# Design review: a minibinder against Sutterella rubredoxin

The target was rubredoxin from Sutterella.

Target sequence: MPEENSGRFTKGSEIEALLDRLAAERVPPDARMQCKVCWYVYDPAEGCPEENILPGTPFRDLPDEFVCPDCGHPKSAFIPADEDH

Starting binder sequence: SNLSKKEIRRIKREARRLLRIVIRRLRNLIRKKKNGEISFLEFKREMREIHAYLREYKKLAYKLPEKDPELEREKEEIRALFRELDALQ

Co-folded model of the target and the binder:
Amino acid sequence: MPEENSGRFTKGSEIEALLDRLAAERVPPDARMQCKVCWYVYDPAEGCPEENILPGTPFRDLPDEFVCPDCGHPKSAFIPADEDH
Amino acid sequence: SNLSKKEIRRIKREARRLLRIVIRRLRNLIRKKKNGEISFLEFKREMREIHAYLREYKKLAYKLPEKDPELEREKEEIRALFRELDALQ
């Protein structure tokens, strides 16, 4: 196997990761994102001032070390919010 | 911001009150979930209320000039309670 890197899709788990990335890339920049652990909602219109994140910041632009301010789980725990009002 | 020592103490007291409400509600929610005593709709409503209290807490805590060790301990408890609740899903 000449090359095994994160950018190659040779197994089902790598295919799953690609599909997750494509789904994330379809998310509009103003979409609300919800922590799947505690259900905290990150709203780009509000930002997150306690983490020095200004209003208008899309979730994808948050630093990789961003954590849920309520439960401490990482950025990867967030999914697009299902707004059921 | 130039808050007086009296104002800082008042803010810490109110912030602690809010976190203790959250802790109590999370513990109650975990108990109900373990006992099968709560519907999905009631669970969703209670989670919204918990986050409303946390939002008010964050508004107060943002005003403080430095981290308060007692508040930080209560935040860690809240994180642990959320993890426990998630494990029951």
């Amino acid at each position: 196997m000449p090359e095994e890197n994160s950018g190659r899709f040779t197994k089902g788990s790598e295919i799953e990761a690609l599909l997750d990335r494509l789904a994330a890339e379809r998310v509009p920049p103003d979409a609300r994102m919800q922590c799947k652990v505690c259900w905290y909602v990150y709203d780009p219109a509000e930002g997150c001032p306690e983490e020095n994140i200004l209003p208008g910041t899309p979730f994808r632009d948050l630093p990789d070390e961003f954590v849920c301010p309520d439960c401490g789980h990482p950025k990867s725990a967030f999914i697009p919010a299902d707004e059921d009002h | 911001s130039n808050l007086s020592k009296k104002e800082i103490r008042r803010i810490k007291r109110e912030a602690r009150r809010l976190l203790r409400i959250v802790i109590r509600r999370l513990r109650n929610l975990i108990r109900k979930k373990k006992n099968g005593e709560i519907s999905f709709l009631e669970f969703k409503r209670e989670m919204r209320e918990i986050h409303a209290y946390l939002r008010e807490y964050k508004k107060l805590a943002y005003k403080l000039p430095e981290k308060d060790p007692e508040l930080e301990r209560e935040k860690e408890e809240i994180r642990a309670l959320f993890r426990e609740l998630d494990a029951l899903q």

Every structure and binding effect described here was computed rather than measured.

## 1. K44R + D86H

K44R + D86H gave a predicted gain and became the template. On binder helix 2, Arg44 still lay against target Trp39 but lacked the lysine's salt bridge to target Asp84. On helix 3, His86 kept the contact with target Val37. Removing a negative charge beside that nonpolar residue may have helped, but neither substitution was tested alone.

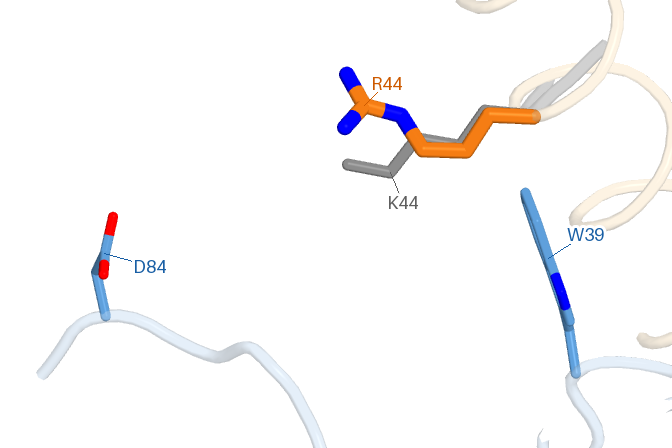
K44R beside Trp39 and Asp84, with the old side chain gray, the new one orange and target residues blue. In every panel, a dashed line is a polar contact in that particular model; the text follows the consensus of the predictions, so the two can differ.

## 2. F40W + R79N

F40W + R79N underperformed badly in silico. In the template, binder Phe40 rested on target Trp39, and binder Arg79 on target Cys71. The candidate could not be placed reliably, so crowding by the larger ring and lost reach at position 79 remained only possibilities.

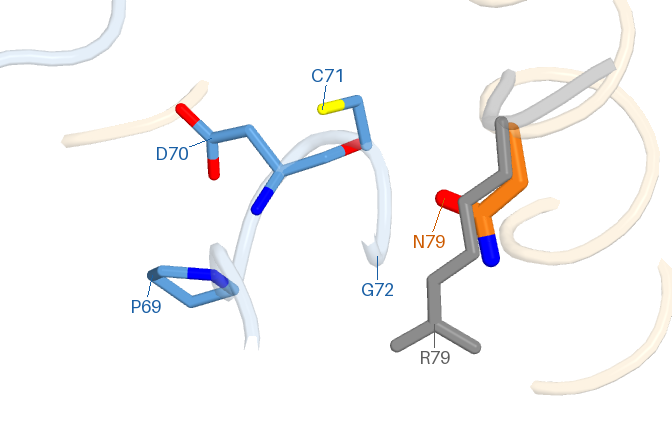
R79N, overlaid on the template's pose, near target Pro69, Asp70, Cys71 and Gly72.

## 3. R55E + R79M

R55E + R79M brought a large predicted loss, with no dependable binding geometry. Binder Arg55 had no consistent target partner, whereas Arg79 had met target Cys71. Removing two positive charges and adding a negative one may have suited this acidic target poorly.

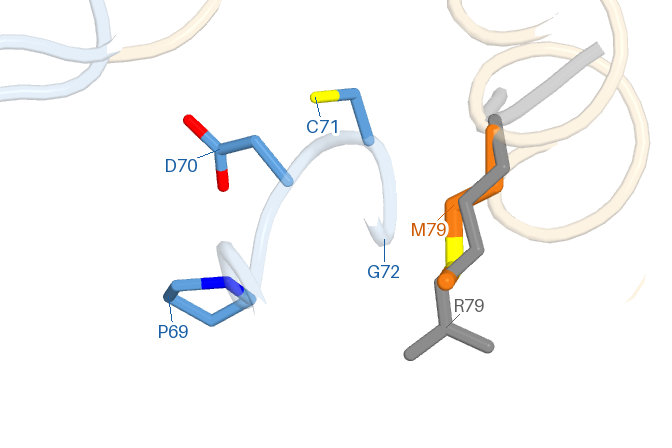
R79M near target Pro69, Asp70, Cys71 and Gly72.

## 4. R44I + L54A

With R44I + L54A, predicted binding fell sharply. Binder Arg44 had leaned on target Trp39, and binder Leu54 on target Asp70. Both replacements were shorter and could have left gaps, though the modelled complex was too uncertain to show this.

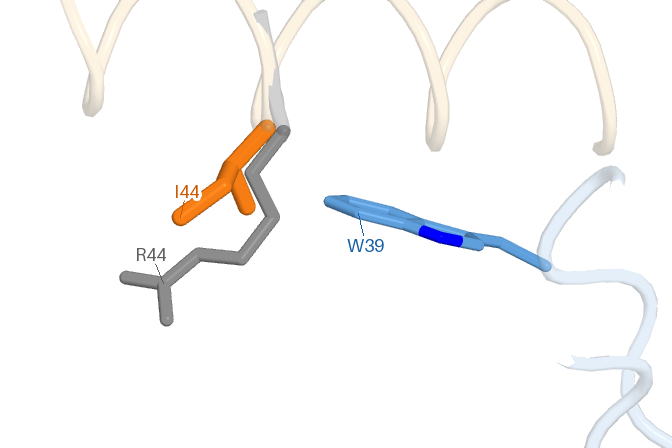
R44I beside target Trp39, superimposed on the template's pose.

## 5. R55M

R55M alone caused a large predicted loss. Methionine removed the charge from a helix 2 position that made no persistent target contact, yet the candidate had no credible docked arrangement. The contacts did not explain this result.

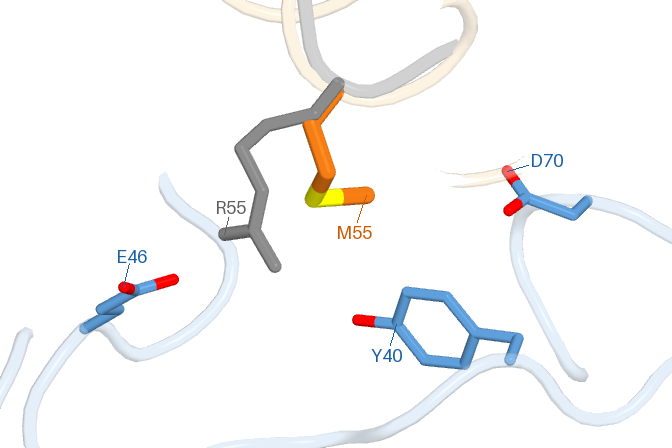
R55M, overlaid on the template's pose, with target Tyr40, Glu46 and Asp70.

## 6. F82M

F82M fell far short of the template in silico. From binder helix 3, Phe82 had nestled against target Cys38, Asp70 and Cys71, spanning two loops. A flexible methionine probably could not replace that broad, rigid ring, although its own placement was unresolved.

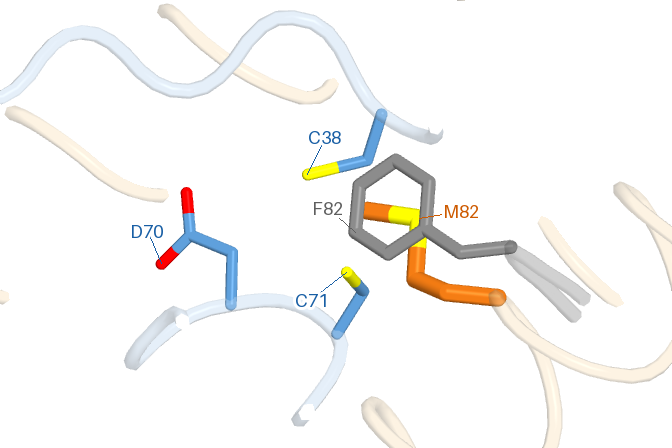
F82M beside target Cys38, Asp70 and Cys71.

## 7. L54A + E56M

L54A + E56M produced a steep predicted loss and no trustworthy complex. Alanine trimmed away the binder side chain that had covered target Asp70, while binder Glu56 had no regular target contact. Both candidates carrying L54A had now fared poorly, which suggested a role for leucine's bulk without isolating it.

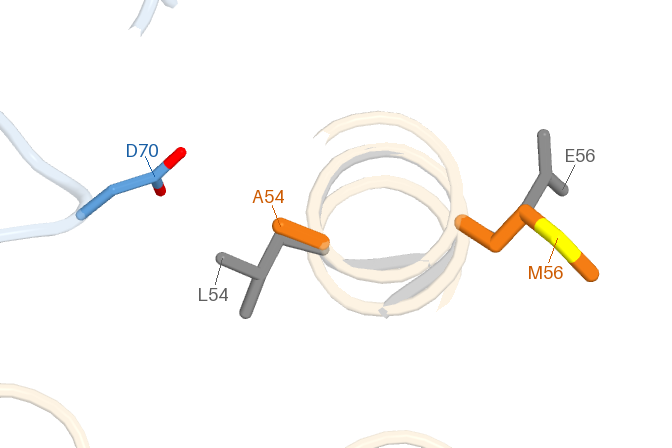
L54A + E56M, laid over the template's pose, with target Asp70.

## 8. R55N + H86Q

R55N + H86Q strongly underperformed in silico, and its position on the target was uncertain. Glutamine replaced the binder ring that had touched target Val37. Since changing binder Arg55 alone had already proved costly, the loss could not be assigned to position 86.

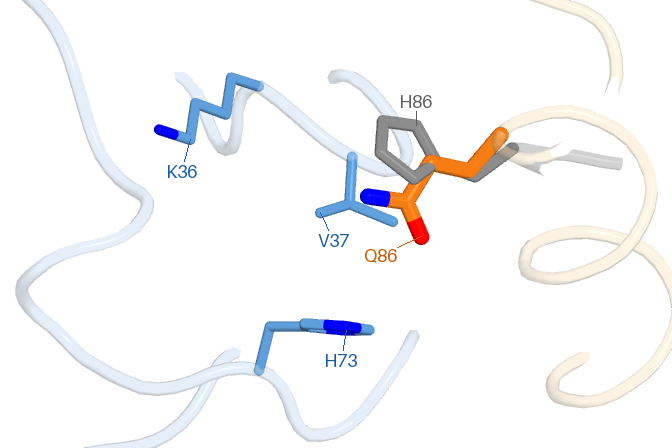
H86Q near target Lys36, Val37 and His73.

## 9. L54H + R79V

For L54H + R79V, the predicted loss was large. A polar ring replaced the binder leucine beside target Asp70, and a short, branched valine replaced the arginine beside target Cys71. Either could have disturbed packing, and valine tends to destabilize helices, but no reliable structure distinguished these explanations.

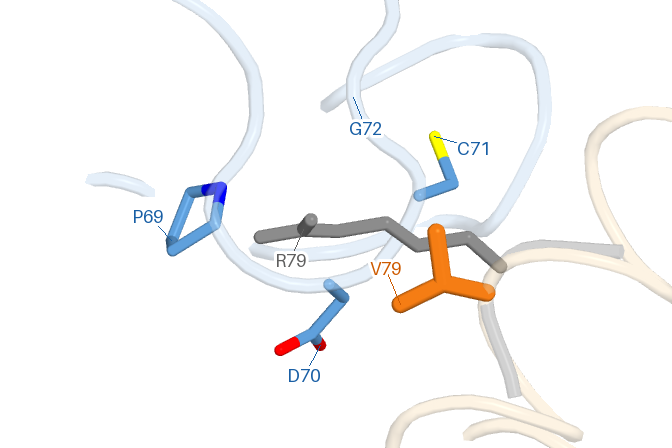
R79V with target Pro69, Asp70, Cys71 and Gly72.

## 10. Y62D

Y62D led to a heavy predicted loss. On binder helix 2, Tyr62 had lain across target Pro49 and Glu50. No convincing complex emerged, but aspartate plausibly sacrificed that aromatic packing while bringing like charges together.

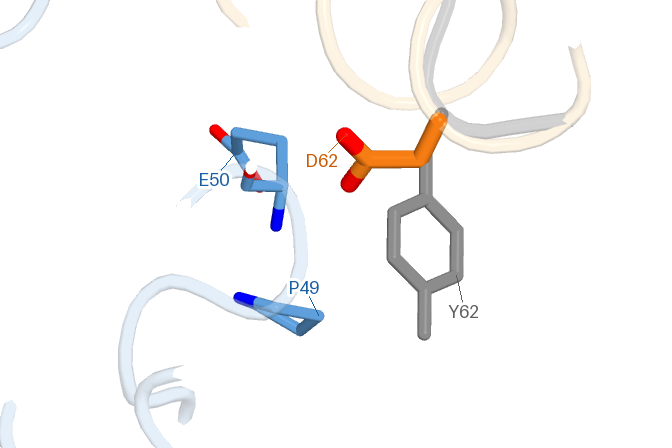
Y62D, superimposed on the template's pose, beside target Pro49 and Glu50.

## 11. K58R

K58R outperformed the template by a wide margin in silico and was carried forward. On binder helix 2, Lys58 had contacted target Glu50 and formed salt bridges with it and target Asp70. Arginine kept the Glu50 packing and the Asp70 bridge, gave up the Glu50 bridge, and reached target Pro69. Its broad, flat guanidinium group may have filled this acidic site better while preserving the positive charge.

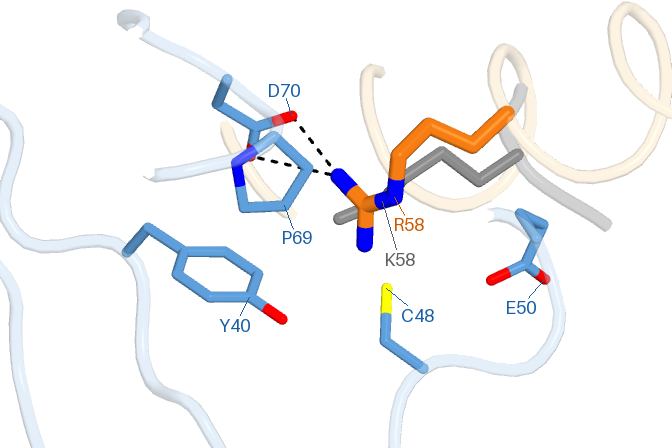
K58R among target Tyr40, Cys48, Glu50, Pro69 and Asp70.

## 12. K59R

K59R left predicted binding essentially unchanged and was not retained. Both lysine and arginine at this binder position only grazed target Glu50, so the larger charged group apparently had little to engage.

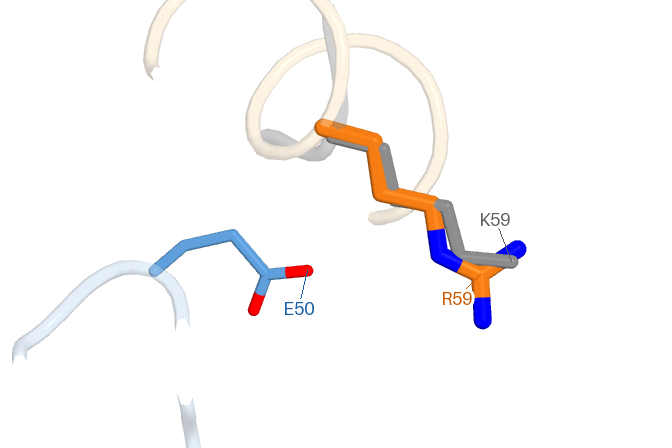
K59R beside target Glu50.

## 13. R58K + H86P

R58K + H86P resulted in a large predicted loss. Binder Lys58 still met target Glu50 and bridged to target Asp70, but no longer reached Pro69. Binder Pro86 stayed against target Val37. Elsewhere, binder Arg55 lost a salt bridge it made to target Glu46 in the current template, while binder Arg83 gained a hydrogen bond to the target's Cys71 backbone. Undoing K58R probably contributed, and proline may also have strained helix 3.

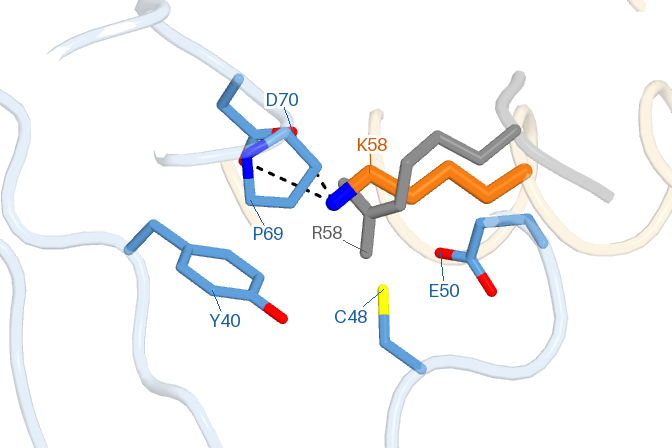
R58K among target Tyr40, Cys48, Glu50, Pro69 and Asp70.

## 14. R48K

R48K was roughly neutral in silico, and the template stood. Binder Arg48 had hydrogen-bonded to the backbone of target Asp84 and rested against target His85, whereas lysine merely brushed Asp84. These contacts with the target's tail therefore seemed to contribute little.

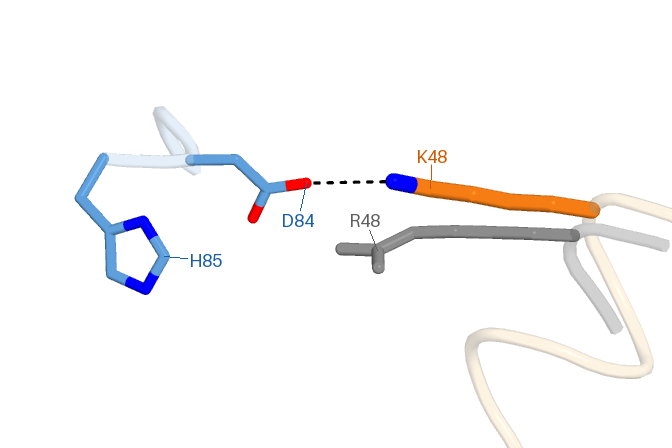
R48K near target Asp84 and His85.

## 15. R58L + H86L

R58L + H86L underperformed severely in silico, leaving no well-defined complex. Leucine at binder position 58 could not reproduce arginine's salt bridge to target Asp70, a likely cost in that acidic site. The effect of the other leucine, at the position facing target Val37, could not be separated.

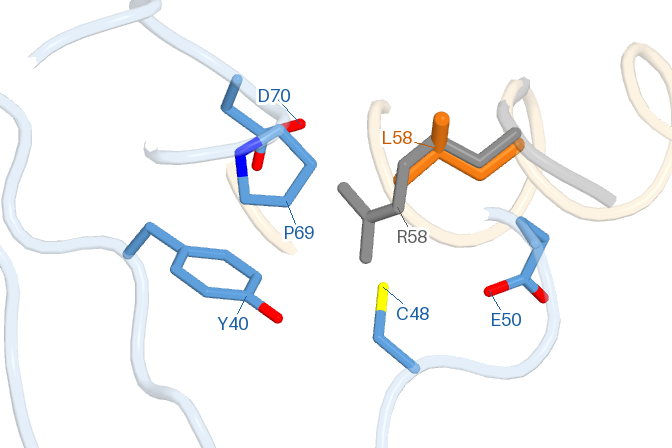
R58L, overlaid on the template's pose, with target Tyr40, Cys48, Glu50, Pro69 and Asp70.

## 16. R55H

R55H performed about as well as the template in silico and was not adopted. The binder lost its salt bridge to target Glu46, and histidine only skimmed target Glu50, so that bridge appeared dispensable. The contrast with R55M could have reflected either histidine's chemistry or the presence of binder Arg58 in this template.

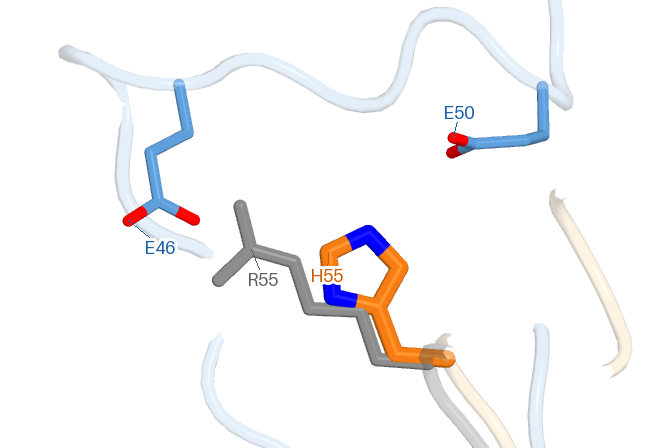
R55H with target Glu46 and Glu50.

## 17. F43M + R83D

F43M + R83D delivered a predicted gain and became the template. On binder helix 2, Met43 preserved the packing against target Trp39. On helix 3, Asp83 formed a hydrogen bond with target His73, which arginine had simply lain against. The short carboxylate may have been a better partner for histidine, but the gain belonged to the pair of substitutions.

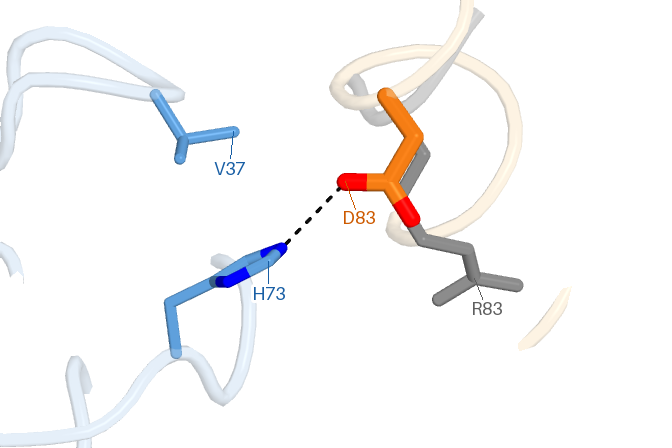
R83D near target Val37 and His73.

## The best design

The best design carried F43M + K44R + K58R + R83D + D86H and far outperformed the starting binder in silico, with a confidently modelled interface.

Final binder sequence: SNLSKKEIRRIKREARRLLRIVIRRLRNLIRKKKNGEISFLEMRREMREIHAYLREYRKLAYKLPEKDPELEREKEEIRALFDELHALQ

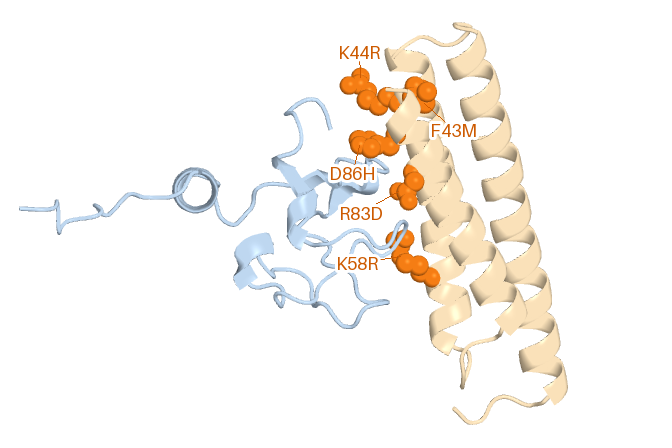
The whole final complex, with the target pale blue, the binder pale orange and side chains that differ from the start as orange spheres.

## What the predictions favored

The clearest preference was for arginine at binder position 58, pairing with target Asp70 and lying against Glu50 and Pro69. Around it, the predictions favored keeping aromatic rings: binder Phe82 against target Cys38, Asp70 and Cys71, and binder Tyr62, which in the final model met target Glu50 and hydrogen-bonded to Asn52. Binder His51 hydrogen-bonded to target Asp70 and the backbones of Cys38 and Tyr40; it looked central but was never varied.

Target Trp39 was covered by the binder's nonpolar Phe40, Met43 and Met47. Polar side chains completed the final interface: binder Arg44 bridged to target Asp82, binder Asp83 bonded to target His73, and binder Lys75 and His86 bonded to the target backbone at Pro69 and Lys36, respectively. None of these was tested individually.

The predictions argued against methionine at binder position 82, aspartate at 62, and giving up Arg58. They also favored keeping the bulk of Leu54 and the long side chain of Arg79, although that evidence came only from paired substitutions. Position 55 called for caution, tolerating histidine in one template but not methionine in another, while exchanging lysine and arginine at peripheral positions 48 and 59 offered no predicted gain.